# Antibody mutations at the surface of a thiamine-binding protein

The target was a bacterial thiamine-binding protein domain-containing protein.

Target sequence: MKTIAQLTYIPLETHNPREKVQDLLEHLAQFDVQIEVGYLATTIIGHPDVVFEAIQELYKIMAVESSKFRFHVELLSPEAG

Starting antibody Fv, numbered sequentially along each chain: VH: QVQLQESGPGLVKPSETLSLTCTVSGFSVAQYFWHWVRQAPGKGLEWLGVILLGGPAKYNTPFTSRLTISVDTSKNQFSLKLSSVTAADTAVYYCARLSVSTGPHWGQGTLVTVSS VL: EIVLTQSPDFQSVTPKEKVTITCRASQSVGYYLHWYQQKPDQSPKLLIKHASTLLSGIPSRFSGSGSGTDFTLTINSLEAEDAATYYCQQTWRLPLTFGQGTKLEIK

This is the structural model for those sequences.
Amino acid sequence: MKTIAQLTYIPLETHNPREKVQDLLEHLAQFDVQIEVGYLATTIIGHPDVVFEAIQELYKIMAVESSKFRFHVELLSPEAG
Amino acid sequence: QVQLQESGPGLVKPSETLSLTCTVSGFSVAQYFWHWVRQAPGKGLEWLGVILLGGPAKYNTPFTSRLTISVDTSKNQFSLKLSSVTAADTAVYYCARLSVSTGPHWGQGTLVTVSS
Amino acid sequence: EIVLTQSPDFQSVTPKEKVTITCRASQSVGYYLHWYQQKPDQSPKLLIKHASTLLSGIPSRFSGSGSGTDFTLTINSLEAEDAATYYCQQTWRLPLTFGQGTKLEIK
Repeated sequence: MKTIAQLTYIPLETHNPREKVQDLLEHLAQFDVQIEVGYLATTIIGHPDVVFEAIQELYKIMAVESSKFRFHVELLSPEAG
Repeated sequence: QVQLQESGPGLVKPSETLSLTCTVSGFSVAQYFWHWVRQAPGKGLEWLGVILLGGPAKYNTPFTSRLTISVDTSKNQFSLKLSSVTAADTAVYYCARLSVSTGPHWGQGTLVTVSS
Repeated sequence: EIVLTQSPDFQSVTPKEKVTITCRASQSVGYYLHWYQQKPDQSPKLLIKHASTLLSGIPSRFSGSGSGTDFTLTINSLEAEDAATYYCQQTWRLPLTFGQGTKLEIK
């Protein structure tokens, strides 16, 4: 009963995209999810309600902090967990 | 269920290094953000720093030159070292996972006294 | 660094009365403001997350409100077991910061 989500955040109008990504990653600490930082994306794993809460809250943070961005979310069915 | 337990010397001499270890059970130390927080007697809570394995530790500004947080995956532990301590570093030290989703997990706290 | 300033520092309160504790942030933290309760010789216990959401098992007499820079914790009918120190905490930016605390005592 775990949901796996692969997340990629691409801020589009910033001189410090790496800093923006790091700041966003730090927000994941407040959610009760397992975190696996990869070279190309960050994977979070946890209860569906918590994973979707994290996705929603990250989007809200992105919308406050950036005028333009891409947020890629890929979800794997619960059987993977 | 997640449980955290601090261990280390309760007494440290001034100018020496305060060293504490947090043993984590129920979850892998490698997959979460882990924090250290302290509380001087009769005072408020002070966040010291955080680590996630695979990324750098982040430290509160006053501690950047003296604080090291590290992870030992083979023992499922993470640790704090605070160098050059003074009496001002006397406090209860907590290790924690500070997620707010279903509630944070705090250790019981361990008092460290800095005294000659 | 985001400074959280609580008011009052201390309050002696009669049981069954309403208690209000405020927390002011030096810059906006959105809704990423949380309330902890700490009793003597215990670890902090989270009561309210994201300004207003009660955690499971927390009595409904506790409530939180606010956003941005001004937040309030309310205890609508104080019980004897509510004697404790209360801290606000923000998770908008590192370093994580706590308010200085508000100690409640029962008259």

Every structure and binding outcome here came from computation rather than experiment.

## The heavy CDR-H2 and CDR-H3 loops

Carrying heavy G55→R, the modelled complex appeared more stable than that of the starting design. The CDR-H2 glycine had made no lasting contact, whereas arginine hydrogen-bonded to target Q22 and lay against target L25 and V37. Its long hydrocarbon stem and polar tip probably suited this mixed patch. The variant became the incumbent, the design on which further mutations were built.

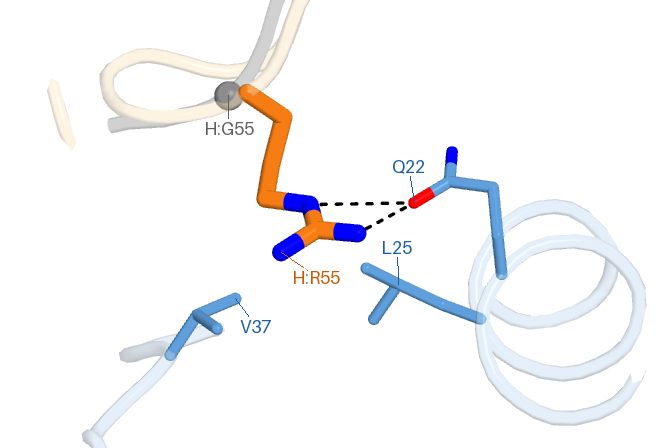
Heavy G55→R beside target Q22, L25 and V37, with the old side chain in gray, the new one in orange and target residues in blue. These views use one predicted model apiece and draw its polar contacts as dashes; the description keeps to bonds found in a majority of the models.

Heavy S99→R was predicted to be a major setback. The CDR-H3 serine had nestled against target Q30, F31 and D32, hydrogen-bonding to the aspartate. With arginine, the antibody could not be placed reliably. The side chain may have been too large for the space, despite the favorable charge nearby.

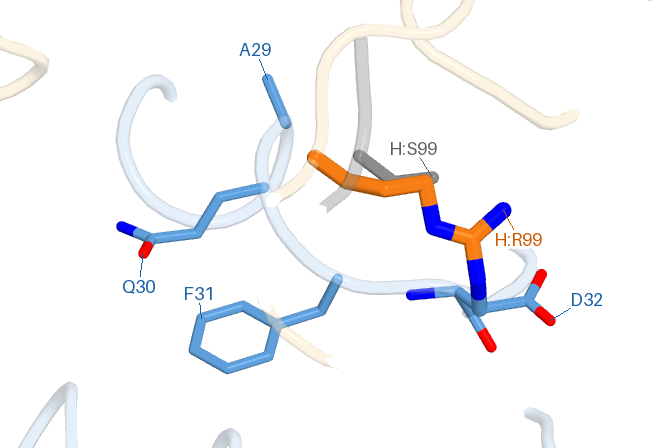
Heavy S99→R with target A29, Q30, F31 and D32.

## The light CDR-L3 loop

Upon light L96→W, the complex was predicted to form much more readily. Leucine had not consistently reached the target, but tryptophan rested on the helical target residues A29 and Q30. Elsewhere, light T91 gained a backbone hydrogen bond to target Q30 and light H50 met target E57, while heavy F33 and S99 gave up some packing. The broad ring plausibly filled a gap against the helix, and the mutation joined the incumbent.

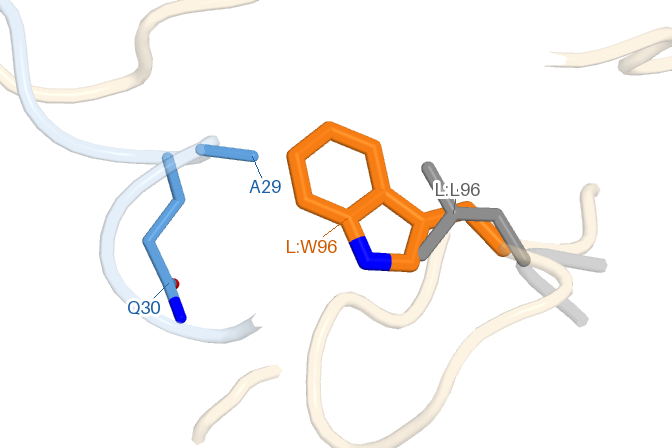
Light L96→W with target A29 and Q30.

## Around target L25 and A29

Against the incumbent, the heavy F33→T variant lost heavily on predicted affinity. The CDR-H1 phenylalanine had covered target L28, A29 and I35, a nonpolar patch spanning helix and strand. Threonine kept only the contact with A29, and heavy R55 came away from target L25. A short, polar side chain was apparently unable to cover this surface.

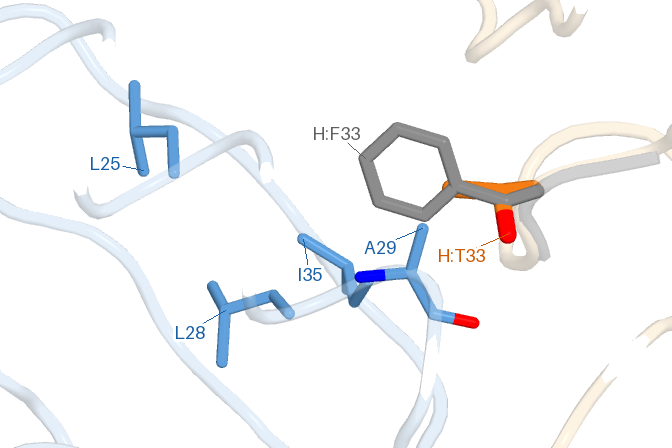
Heavy F33→T with target L25, L28, A29 and I35.

According to the structural model, heavy F33→L / light T91→N sharply decreased binding. Leucine retained target A29 and I35 but missed L28. In CDR-L3, threonine had both hydrogen-bonded to and pressed against target Q30, while asparagine only grazed target H27 and Q30. The salt bridge from light K49 to target E53 also disappeared. Either mutation could have caused the decline, so this step did not settle whether leucine alone could replace the ring.

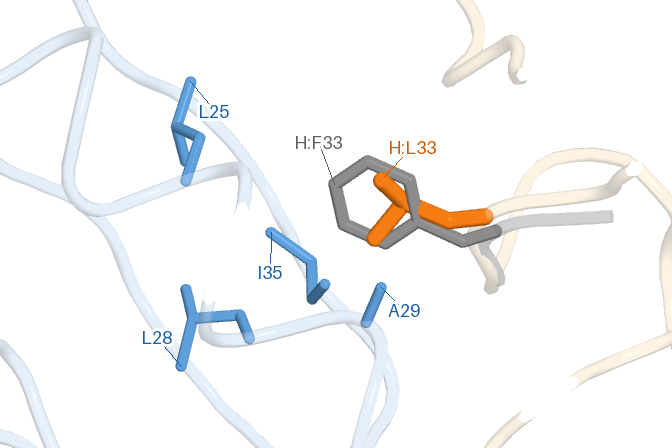
Heavy F33→L with target L25, L28, A29 and I35.

With heavy R55→S applied, binding was expected to be reduced. Serine lost the hydrogen bond to target Q22 and merely brushed target L25, although heavy F33 now reached that leucine. Together with the original glycine, this suggested that the position needed a long side chain to engage the helix.

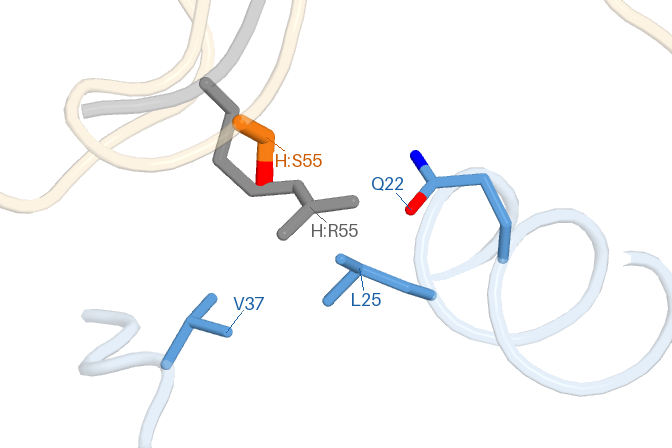
Heavy R55→S with target Q22, L25 and V37.

## The tyrosines of CDR-L1 and CDR-H1

Carrying light Y32→D, the modelled complex appeared far less stable than the incumbent. Tyrosine had leaned on target Q30 and I61 and hydrogen-bonded to target E57, but aspartate held no persistent contact. Losing the ring removed packing surface, and a negative charge near that glutamate may have added repulsion.

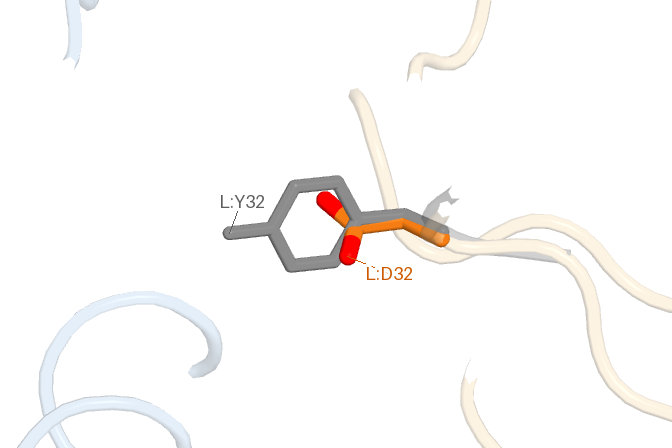
Light Y32→D, with the old binder laid onto the new pose and no target residue close enough to be drawn.

Heavy Y32→R was likely a severe setback for predicted binding. This tyrosine had sat against target V33 and Q34, where a loop runs into a strand. The arginine variant gave no trustworthy bound arrangement, leaving no new contacts to explain the result.

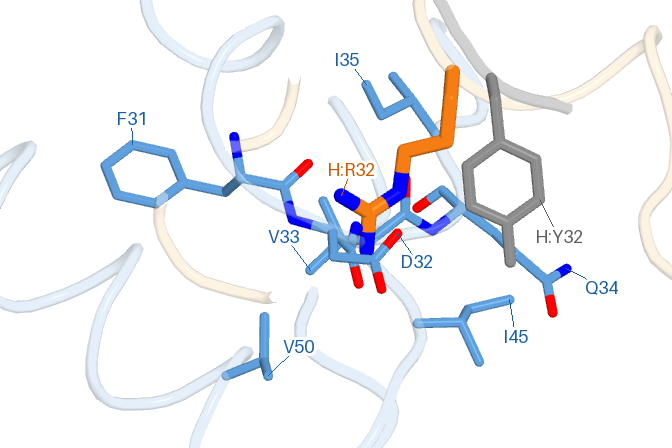
Heavy Y32→R laid onto the earlier design's pose, with target F31 through I35, I45 and V50.

Upon heavy Y32→E / heavy L98→V, the complex was computed to form far less readily. The tyrosine's packing against target V33 and Q34 was again at stake, while the CDR-H3 leucine had only skimmed target A29 and Q30. No dependable placement emerged. Heavy position 32 may tolerate charge of either sign poorly, though the accompanying valine prevented a clean test of glutamate.

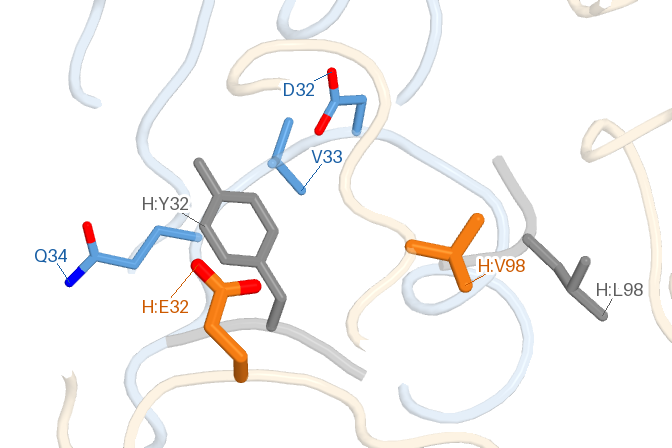
Heavy Y32→E / heavy L98→V with target D32, V33 and Q34.

## CDR-H3 along the target backbone

Against the incumbent, the heavy V100→S variant lost on predicted affinity. Valine had formed a main-chain hydrogen bond with the backbone of target Q30. Serine preserved it and added a bond from its side chain, yet light T91 lost its backbone bond and packing to the same glutamine. The local gain seemingly did not repay the disturbance nearby.

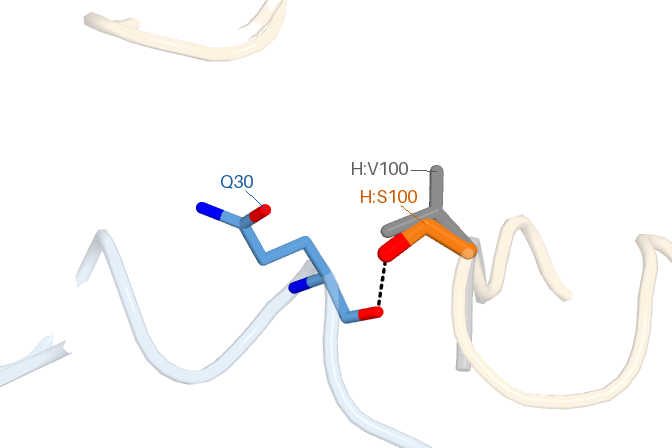
Heavy V100→S with target Q30.

According to the structural model, heavy V100→A also decreased binding. Alanine lost the backbone bond to target Q30 and made only glancing contact with target D32, while light H50, T91 and W92 each shed some packing. Since valine had bonded through its main chain, its branched side chain may have served to shape the loop.

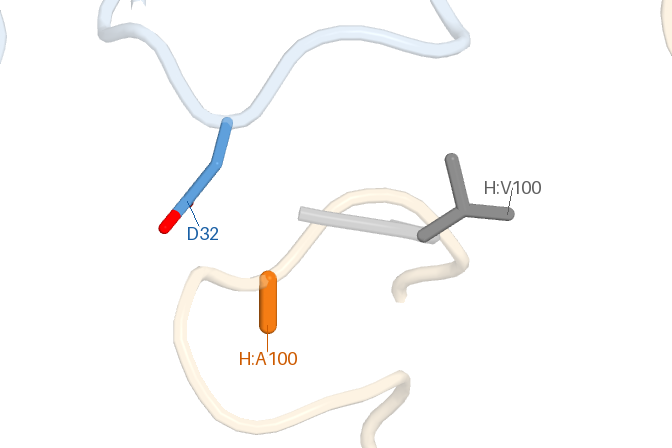
Heavy V100→A near target D32, with the old binder laid onto the new pose.

With heavy R55→G / heavy V100→L applied, binding was expected to be greatly reduced. Glycine gave up the arginine's hold on target Q22 and L25. Leucine kept the backbone bond to target Q30 and also packed against it, but light T91 again loosened its grip there. The first step suggested that glycine accounted for some of the loss, while leucine's share remained unknown. The incumbent kept its arginine and valine.

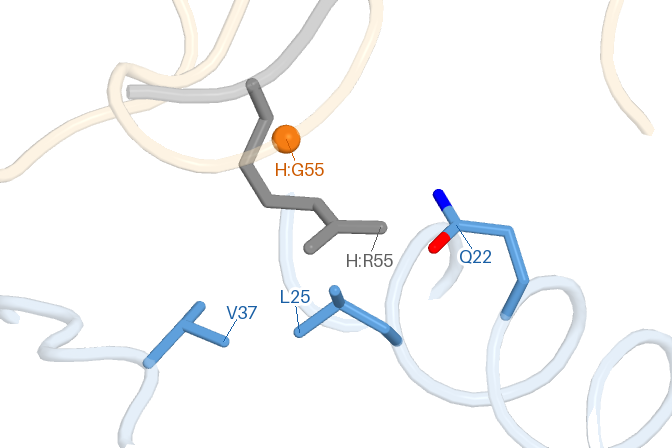
Heavy R55→G with target Q22, L25 and V37.

## In and around the target's F31–V33 loop

Carrying heavy Y32→Q / heavy S99→N, the modelled complex appeared more stable than the incumbent. Glutamine traded the tyrosine's packing on target V33 and Q34 for hydrogen bonds to the backbone of target F31 and V33, plus contact with target I35. Asparagine gave up serine's bond to the backbone of target D32 but spread across target Q30, F31 and D32. Nearby, heavy F27 reached target Q34, and heavy F33 extended to target L25 and E26.

Neutral amides can both donate and accept hydrogen bonds, which may explain glutamine's fit against an exposed loop backbone. Neither mutation was tested alone, so the credit belonged to the pair, and both were carried forward.

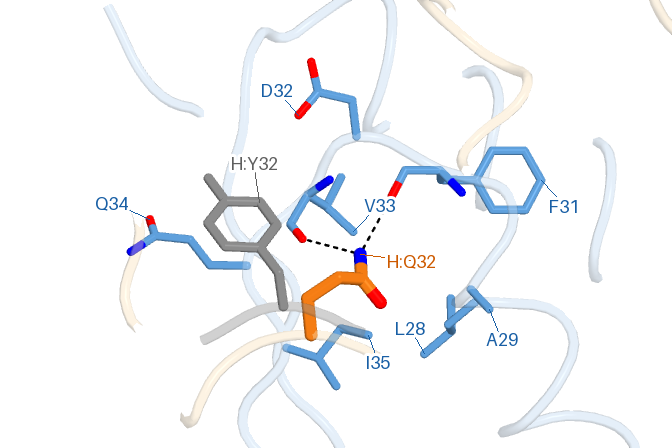
Heavy Y32→Q with target L28, A29 and F31 through I35.

Heavy T102→R was likely a setback, as modelled. The CDR-H3 threonine had hydrogen-bonded to target D32 and rested against it. Arginine formed a salt bridge with that aspartate and reached target V50, while heavy Q32 lost contact with target I35. These contacts did not clearly explain the decline, though heavy R97 already paired with the aspartate and more positive charge may have offered little.

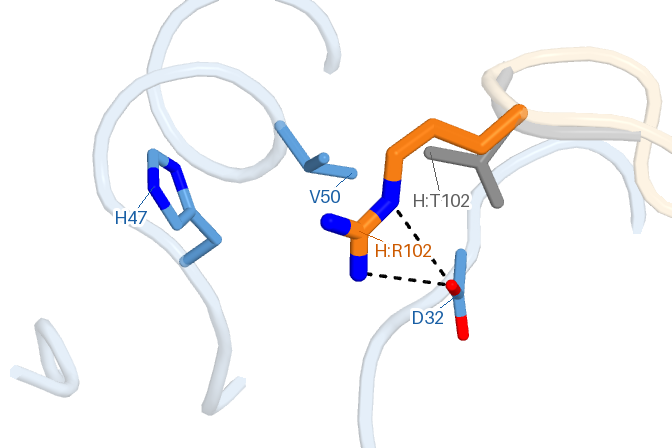
Heavy T102→R with target D32, H47 and V50.

Upon heavy H35→V, the complex was predicted to form much less readily. The CDR-H1 histidine had only lightly touched target A29, and valine made no stable contact. However, heavy Q31 lost its hydrogen bond to target Q34, heavy Q32 left target I35, and light R93 stopped packing against target D23. The histidine perhaps supported the surrounding loops, giving it more influence than its direct contact implied.

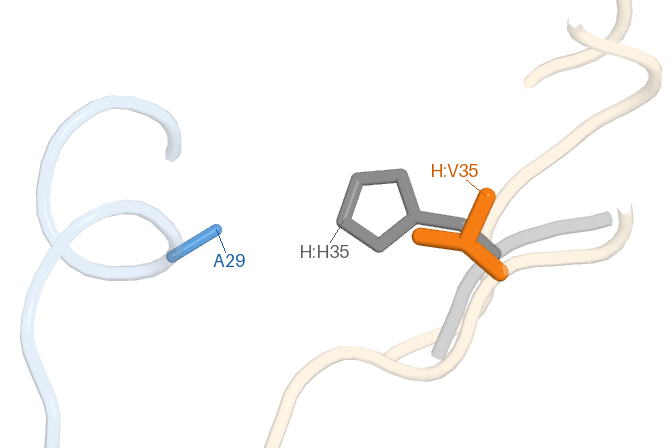
Heavy H35→V with target A29.

## The whole interface

The best design in the series combined heavy Y32→Q / heavy G55→R / heavy S99→N / light L96→W. It ranked far above the start in predicted binding, and its interface was modelled with confidence.

Final sequence: VH: QVQLQESGPGLVKPSETLSLTCTVSGFSVAQQFWHWVRQAPGKGLEWLGVILLGRPAKYNTPFTSRLTISVDTSKNQFSLKLSSVTAADTAVYYCARLNVSTGPHWGQGTLVTVSS VL: EIVLTQSPDFQSVTPKEKVTITCRASQSVGYYLHWYQQKPDQSPKLLIKHASTLLSGIPSRFSGSGSGTDFTLTINSLEAEDAATYYCQQTWRLPWTFGQGTKLEIK

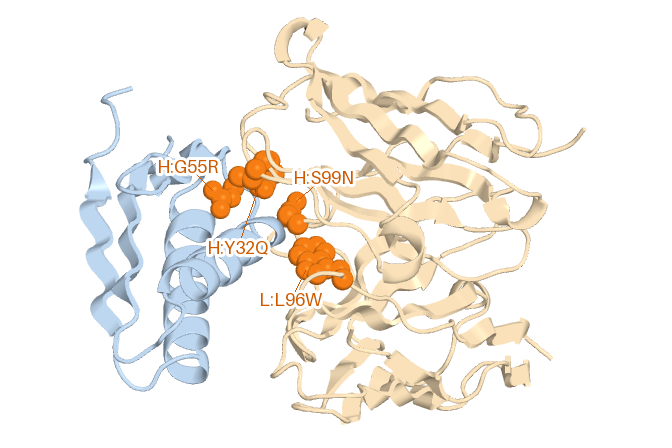
The final complex, with the target in pale blue, the binder in pale orange and side chains that differ from the start as orange spheres.

Along the target helix from Q22 to Q30, the predictions favored reach and broad packing: a long arginine at heavy 55, phenylalanine at heavy 33 and tryptophan at light 96. Tyrosine at light 32 served target E57 and I61. At the target's F31–V33 loop, they favored neutral amides at heavy 32 and 99 as a pair, supported by valine at heavy 100 and threonine at heavy 102, with histidine retained at heavy 35.

Other contacts were present in both the starting and final designs but were never tested by mutation. Heavy Q31 bonded to the target's Q34–E36 strand, and light W92 lay across target H27, I61, V64 and E65. Heavy K58 and R97 and light K49 and R93 paired with acidic target residues.

The predictions argued against shrinking the aromatics at heavy 33 and light 32, shortening heavy 55, or placing charge at heavy 32. They also disfavored arginine at heavy 99 or 102, even with the acidic target D32 close by.